Design review of a minibinder against a DUF1905 protein

The target is a DUF1905 domain-containing protein from Bacillota, and the sequence used may be a single domain of it.

Target sequence: MKEKTYEFNAVIKKVEGIDGAYIEFPYDVKEEFNKGRVKVHATFDDFPYDGSLVRMKTSCHIIGIRKDIRAKIGKQAGDIIHVTIKERK

The site is a surface of strands bordered by loops and a helix. The target's strands supply E7 through K13, E24, G78 through I80, and H82. Its loops add P26, Y27, S59, C60 and A77, and the helix presents the acidic pair E31 and E32.

The starting binder has 94 residues: NKELTPEELKELSGPELLKQLNSGNPTIRDFVKAYKQMQLQYIDLIKKGLISLKRARKMMIDDLKVAYEGFKKVPGSEDVRAAIAKDLKKLKSQ

Co-folded model of the target and the binder:
């Protein structure tokens, strides 16, 4: 199985009503992975995070960015980060 | 795969925001560079038939709105916010 790394820039978006944030994954997850939820190794401005690509009430799949990670990379909603995504088990 | 007209490419380019590449503020310069790469990502997805132009336009409008609000907290961001507002107006007029 070939392991593909997705690399892209994304705007950090705020979760309404709570202190949460996320970015959108611009690729079609069903086409790329043939499933609806994908566990991933991510980086946000080179900071590592293991999470999942999920579809909420959004058109794109998303991945959340914890507050402590945002503090460490010095970014907040409205900022653009560099993202890498690779599927994990 | 879809081909984009020159007018469609210009619409997606963010022409007012691109004028901010020469900003003296490194936060603004870095944002504009990153935004340009994001636009190239959207264009590539459209050409591959993976998203529609209508979809990309909506995503870009959303991205610019969020960025505009974020810049309100950045001192000296008046020019970049004005550029974002002008590009939003162009995108929304389609």
């Amino acid at each position: 199985m070939k392991e593909k790394t997705y690399e892209f820039n994304a705007v950090i978006k705020k979760v309404e009503g709570i202190d949460g944030a996320y970015i959108e994954f611009p690729y079609d997850v069903k086409e790329e992975f043939n499933k609806g939820r994908v566990k991933v190794h991510a980086t946000f401005d080179d900071f590592p995070y293991d999470g999942s690509l999920v579809r909420m009430k959004t058109s794109c799949h998303i991945i959340g960015i914890r507050k402590d990670i945002r503090a460490k990379i010095g970014k907040q909603a409205g900022d653009i980060i560099h993202v890498t995504i690779k599927e994990r088990k | 795969n879809k081909e984009l007209t020159p007018e469609e490419l210009k619409e997606l380019s963010g022409p007012e925001l691109l004028k901010q590449l020469n900003s003296g503020n490194p936060t603004i310069r870095d944002f504009v560079k990153a935004y340009k790469q994001m636009q190239l990502q959207y264009i590539d997805l459209i050409k591959k038939g993976l998203i529609s132009l209508k979809r990309a336009r909506k995503m870009m409008i959303d991205d610019l709105k969020v960025a505009y609000e974020g810049f309100k907290k950045v001192p000296g961001s008046e020019d970049v916010r004005a550029a974002i507002a002008k590009d939003l107006k162009k995108l929304k007029s389609q």

Every structure and outcome here is computed, with predicted interfaces compared and nothing measured. The starting binder lays helix 3 across target I80, F8 through V11, P26 and Y27, while helix 4 meets target V11, K13 and C60. Each mutant is built on the best design so far, called the template, and judged against it. Residues belong to the binder unless marked as the target's.

After L50K, the binder is predicted to gain affinity over the starting design. L50 sits in the loop between helices 3 and 4 and has no lasting contact with the target. Lysine puts a positive charge at the end of a long, flexible side chain and forms salt bridges with target E31 and E32, which probably accounts for the gain. L50K joins the template.

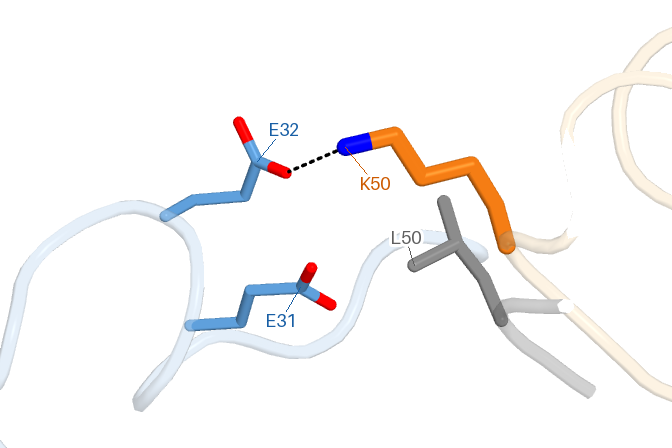
L50K is shown with the old side chain in gray, the new one in orange, and target E31 and E32 in blue. These views use one predicted model apiece and draw its polar contacts as dashes; the description keeps to bonds found in a majority of the models.

Summed up briefly, the prediction for R55Y is far worse. R55, on helix 4, only grazes target loop residues S59 and C60, yet with tyrosine there the binder cannot be placed reliably on the target. A rigid ring may fit poorly where a flexible, charged chain is tolerated, but such light contacts do not explain the size of the loss.

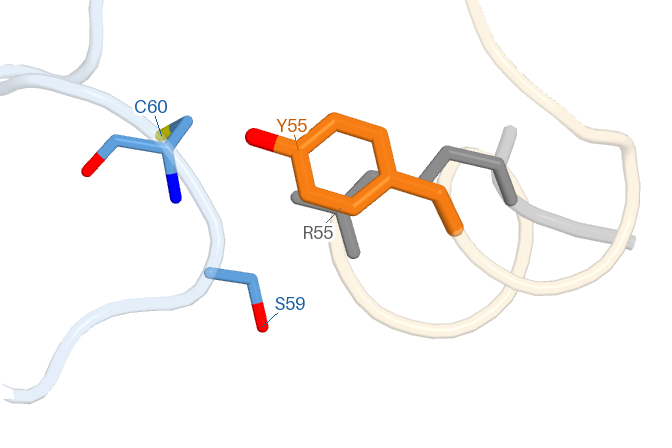
R55Y is shown with target S59 and C60.

Set against the template, A67G is predicted to underperform by a wide margin. A67, on helix 4, just brushes target G78, and the glycine mutant has no dependable bound arrangement. Glycine removes the methyl group and loosens the backbone, so a less stable helix is a plausible cause.

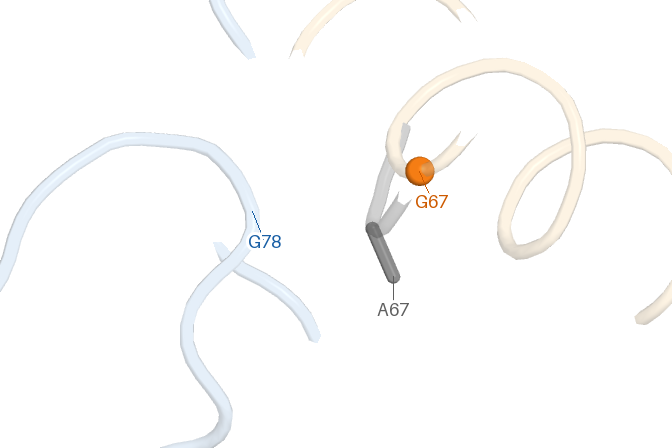
A67G is shown with target G78.

The next change modeled is F31V, and it appears to impair binding. F31, on helix 3, rests its ring on target I80, whereas the shorter valine makes no consistent contact. The backbone hydrogen bond from A34 to target N9 and the salt bridge from K50 to target E31 also go, suggesting that the large side chain helps seat the whole binder.

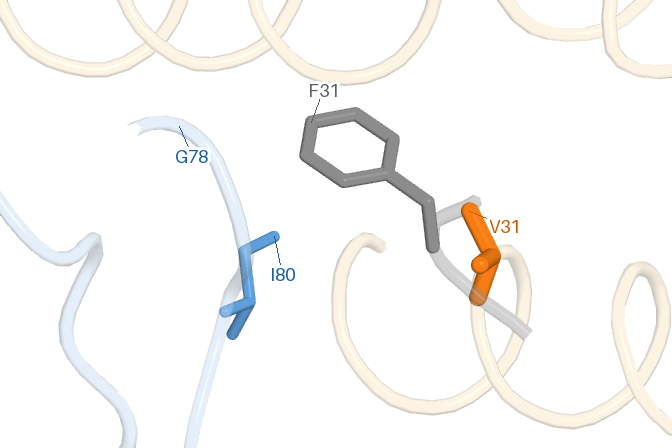
F31V is shown with target G78 and I80.

The computed outcome for A67N, compared with the template, is a large loss. Alanine's faint contact with target G78 gives way to a complex too uncertain to interpret. Asparagine is polar and, like glycine, a poor helix former, and either property could count against it here.

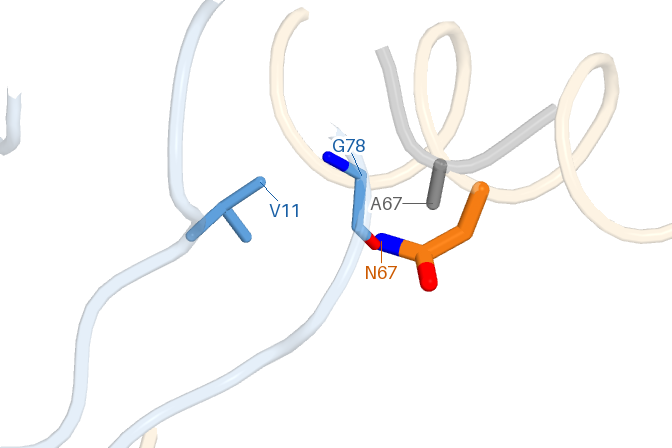
A67N is shown with target V11 and G78.

With A67I included, the binder is expected to outbind the template. Where alanine only skims target G78, isoleucine reaches the strand residue V11 of the target. M38 and V66 give up their own contacts with that valine, and Q41 settles against target N9. The likely benefit is a larger nonpolar side chain filling space beside a nonpolar partner. A67I is carried forward alongside L50K.

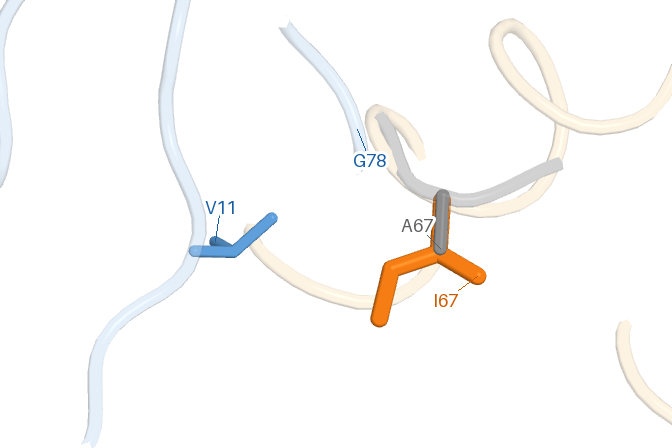
A67I is shown with target V11 and G78.

After L45Y, the binder shows a predicted loss in affinity relative to the template. L45, on helix 3, lies against target loop residues P26 and Y27, and tyrosine keeps the same partners. The contacts therefore leave the result unexplained, though a bulky ring with a hydroxyl may fit this spot less snugly than leucine.

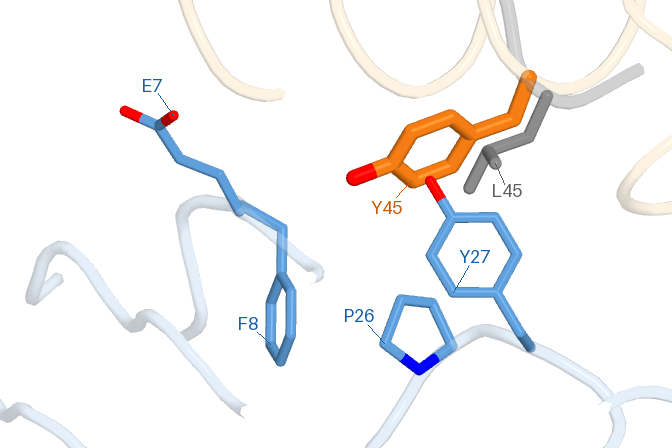
L45Y is shown with target E7, F8, P26 and Y27.

In short, R55T/D62T is computed to be much worse. In the template these helix 4 residues make only glancing contacts, R55 with target S59 and C60, and D62 with target K13. The mutant finds no convincing position on the target. It exchanges two charged residues for beta-branched ones that helices tend to disfavor, and the cost cannot be assigned to either change alone.

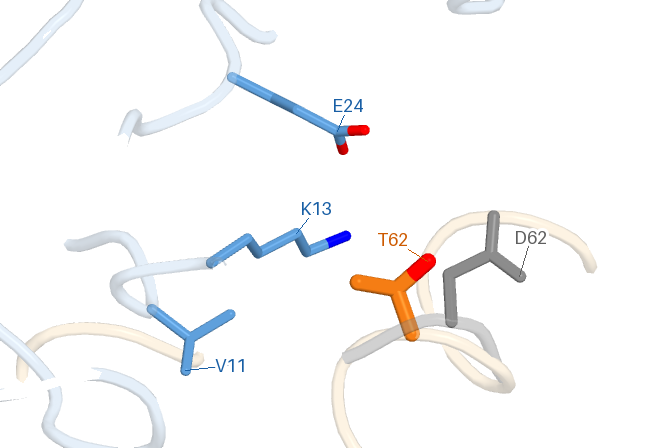
D62T is shown with target V11, K13 and E24, with the mutant laid onto the template's pose.

Ranked against the template, M59I/D63W falls far short in predicted binding. Both changes are on helix 4. Isoleucine keeps methionine's contacts with target P26 and C60. Tryptophan stays against target V11 and removes the like-charge pairing of D63 with target E24, but forfeits the salt bridge to target K13.

The surroundings shift too. Y42 gains a hydrogen bond to the backbone of target N9 and replaces L45 against target P26, while K50 loses its bridge to target E32. The missing salt bridges may outweigh what is gained, although the two changes are not tested separately.

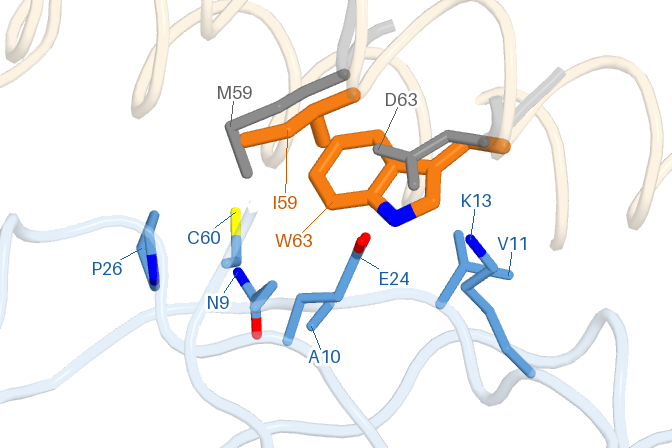
M59I/D63W is shown with target residues including V11, K13, E24, P26 and C60.

Modeled next is K58H/I67L, which appears to weaken binding severely. Position 58, on helix 4, has no stable target contact as lysine or histidine. Leucine at 67 still meets target V11 and adds target I80; M38 and V66 return to target V11, while Y35 comes off target I80. These contacts give no clear reason for so large a drop. Side-chain shape at 67 may matter, but an indirect effect of H58 is also possible.

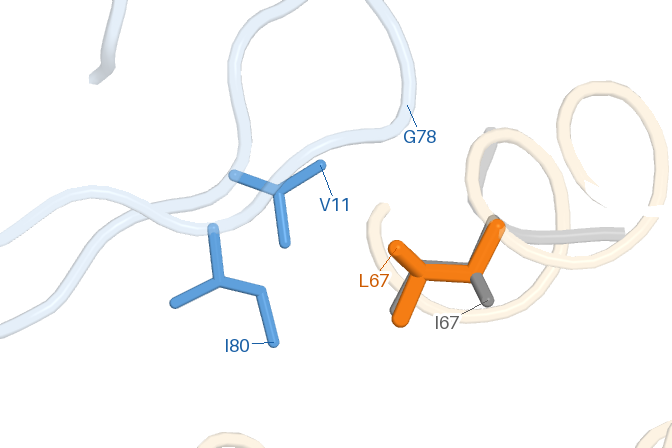
I67L is shown with target V11, G78 and I80.

For L45P, the predicted result against the template is a heavy loss. Proline retains leucine's contact with target Y27 but not with target P26. It also lacks the backbone NH that helical hydrogen bonding needs, so distortion of helix 3 may explain why it fares worse than tyrosine at this position.

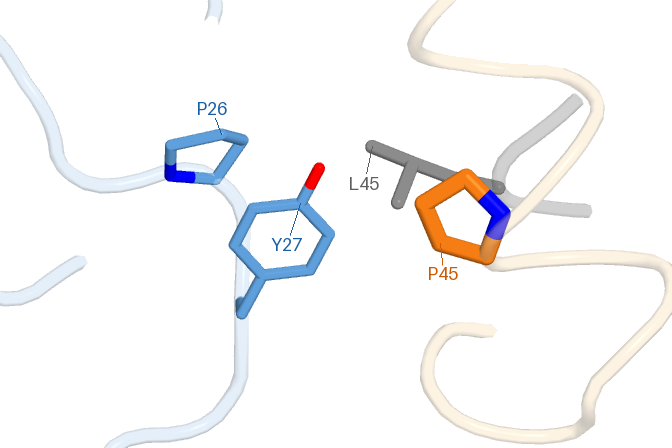
L45P is shown with target P26 and Y27.

As long as it carries Q41L, the binder is expected to trail the template badly. Q41, on helix 3, lies against target F8 and N9 and hydrogen-bonds to the backbone of the latter. Leucine touches target F8 and P26 but cannot make that bond. Y35 also loses target I80 and M38 loses target A10, although V66 and I67 gain nonpolar contacts. A reasonable reading is that helix 3 benefits from a polar anchor to this strand.

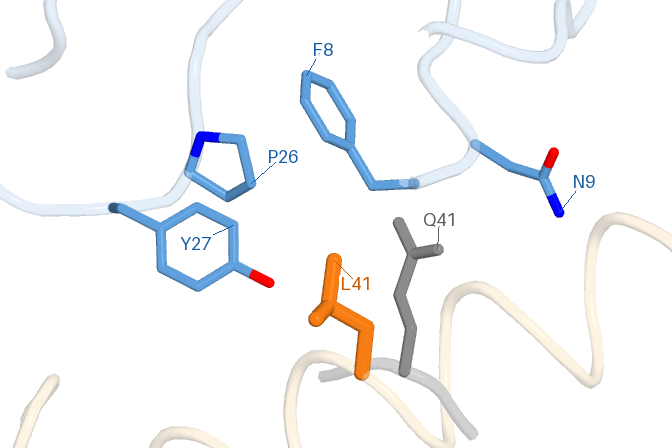
Q41L is shown with target F8, N9, P26 and Y27.

After F31V, now made on the template that includes I67, predicted affinity drops steeply. Valine scarcely reaches target I80, against which phenylalanine sits firmly, and Y35 loses that contact too. V66 regains target V11, apparently without compensating. On both templates, shortening this side chain seems to cost packing that the interface relies on.

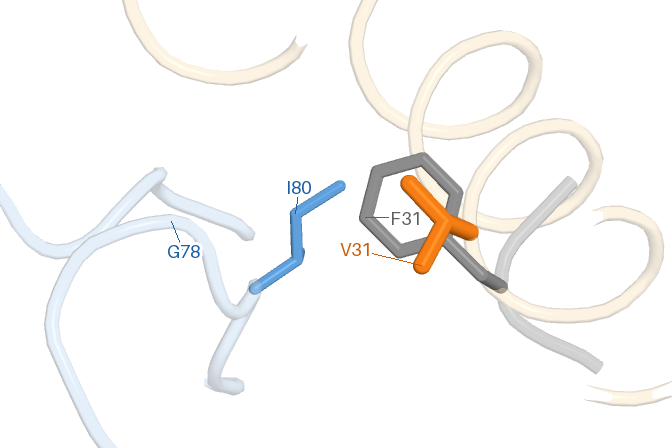
F31V is shown with target G78 and I80.

The computed verdict on F31Y/I67K is far worse. The template's F31 and I67 cover target I80 and V11 respectively, and the mutant yields no trustworthy complex. Bringing a hydroxyl and a charge to this nonpolar patch is probably unfavorable, since both are costly to remove from water, but their separate effects are unknown.

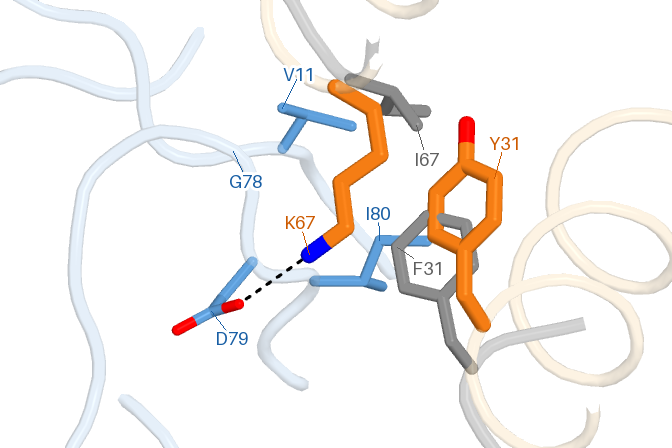
F31Y/I67K is shown with target V11, G78, D79 and I80.

Set against the template, T27K/Q41Y is predicted to outperform it. Both positions are on helix 3. T27 has no persistent target contact, and lysine lightly touches the acidic target D79. Tyrosine at 41 keeps glutamine's packing against target F8 and N9, extends it to target E7, and trades the hydrogen bond to the target's N9 backbone for one to that glutamate. Q37 also comes to rest on target N9.

Tyrosine offers both a broad face and a hydrogen-bonding tip, which may suit this strand better than the wholly nonpolar leucine. Still, neither change is isolated, so the gain belongs to the pair. Both enter the template.

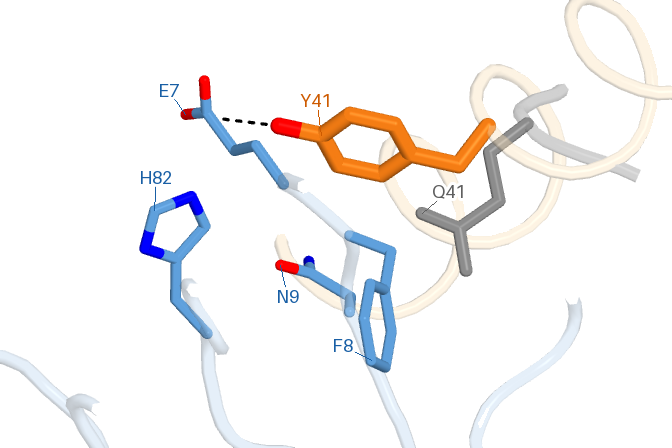
Q41Y is shown with target E7, F8, N9 and H82.

When K27L is modeled, it appears to impair binding. Lysine's slight contact with target D79 disappears and leucine finds no regular partner, though V66 picks up target V11. Opposite charges attract even without close packing, so the lysine may contribute more than its light touch suggests.

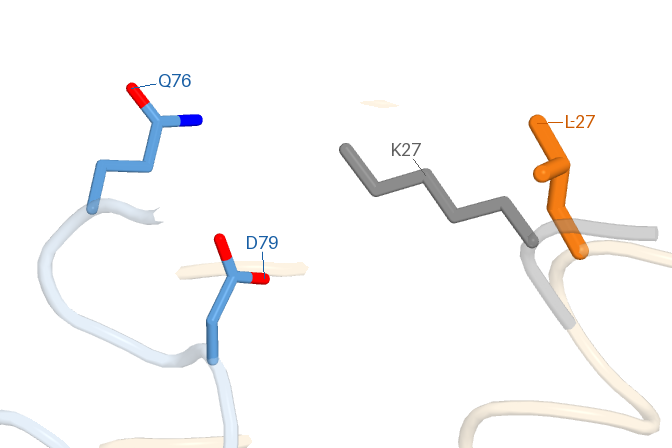
K27L is shown with target Q76 and D79.

The predicted outcome for Q37Y/R55Q, with the template as the point of comparison, is a large loss. Q37, on helix 3, sits against target N9, which tyrosine only grazes. R55 in this template hydrogen-bonds to the backbone of target S59, while the shorter, neutral glutamine keeps no hold on the target. Either weakened contact could be responsible.

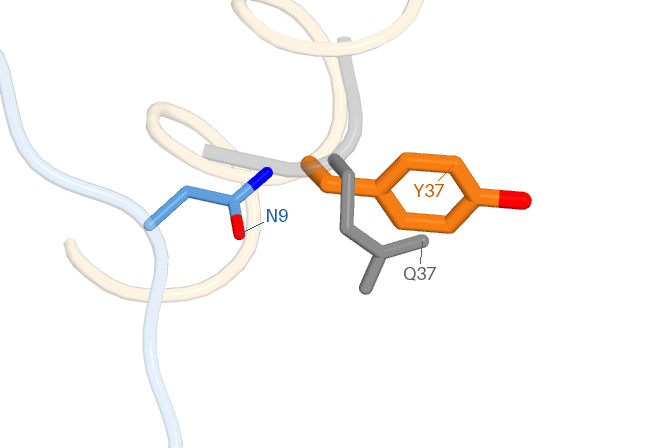
Q37Y is shown with target N9.

The best design overall is T27K/Q41Y/L50K/A67I. It ranks far above the starting design, and its interface is predicted with confidence.

Final sequence: NKELTPEELKELSGPELLKQLNSGNPKIRDFVKAYKQMQLYYIDLIKKGKISLKRARKMMIDDLKVIYEGFKKVPGSEDVRAAIAKDLKKLKSQ

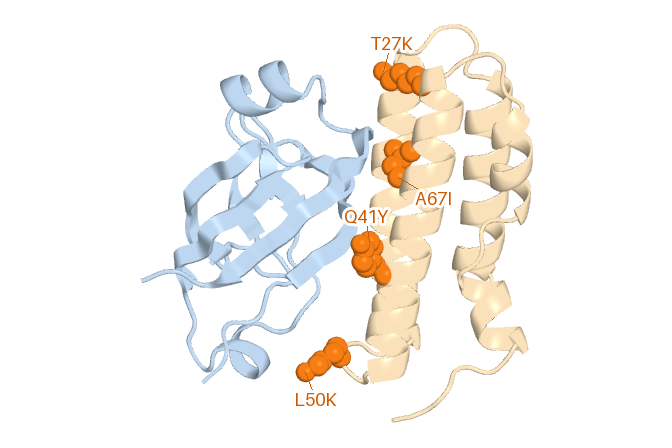
The final complex is shown with the target in pale blue, the binder in pale orange, and the side chains that differ from the start as orange spheres.

Against this target, the predictions favor nonpolar cover for target I80 and V11, supplied by a large ring at F31 and an isoleucine at 67, with A34, Y35 and M38 also gathered around target I80. Along target E7 through N9, they favor a side chain at 41 that both packs and hydrogen-bonds, with tyrosine, in the company of K27, ranking best. Q37 and the backbone hydrogen bond from A34 engage the same strand. Leucine is the best of the residues tried at 45 for target P26 and Y27, and M59 spans target P26 and C60.

Around that core, the favored charges complement the target's: K50 for target E31 and E32, D63 for target K13, and probably K27 near target D79. Arginine is worth keeping at 55 beside the target's S59 loop, since every mutant that replaces it ranks far worse, although only one changes it alone.

The predictions argue against shrinking 31, making 41 purely nonpolar, putting tyrosine or proline at 45, and putting glycine or asparagine at 67. Paired changes also suggest caution about bringing charge to the nonpolar patch or giving up the salt bridge at 63.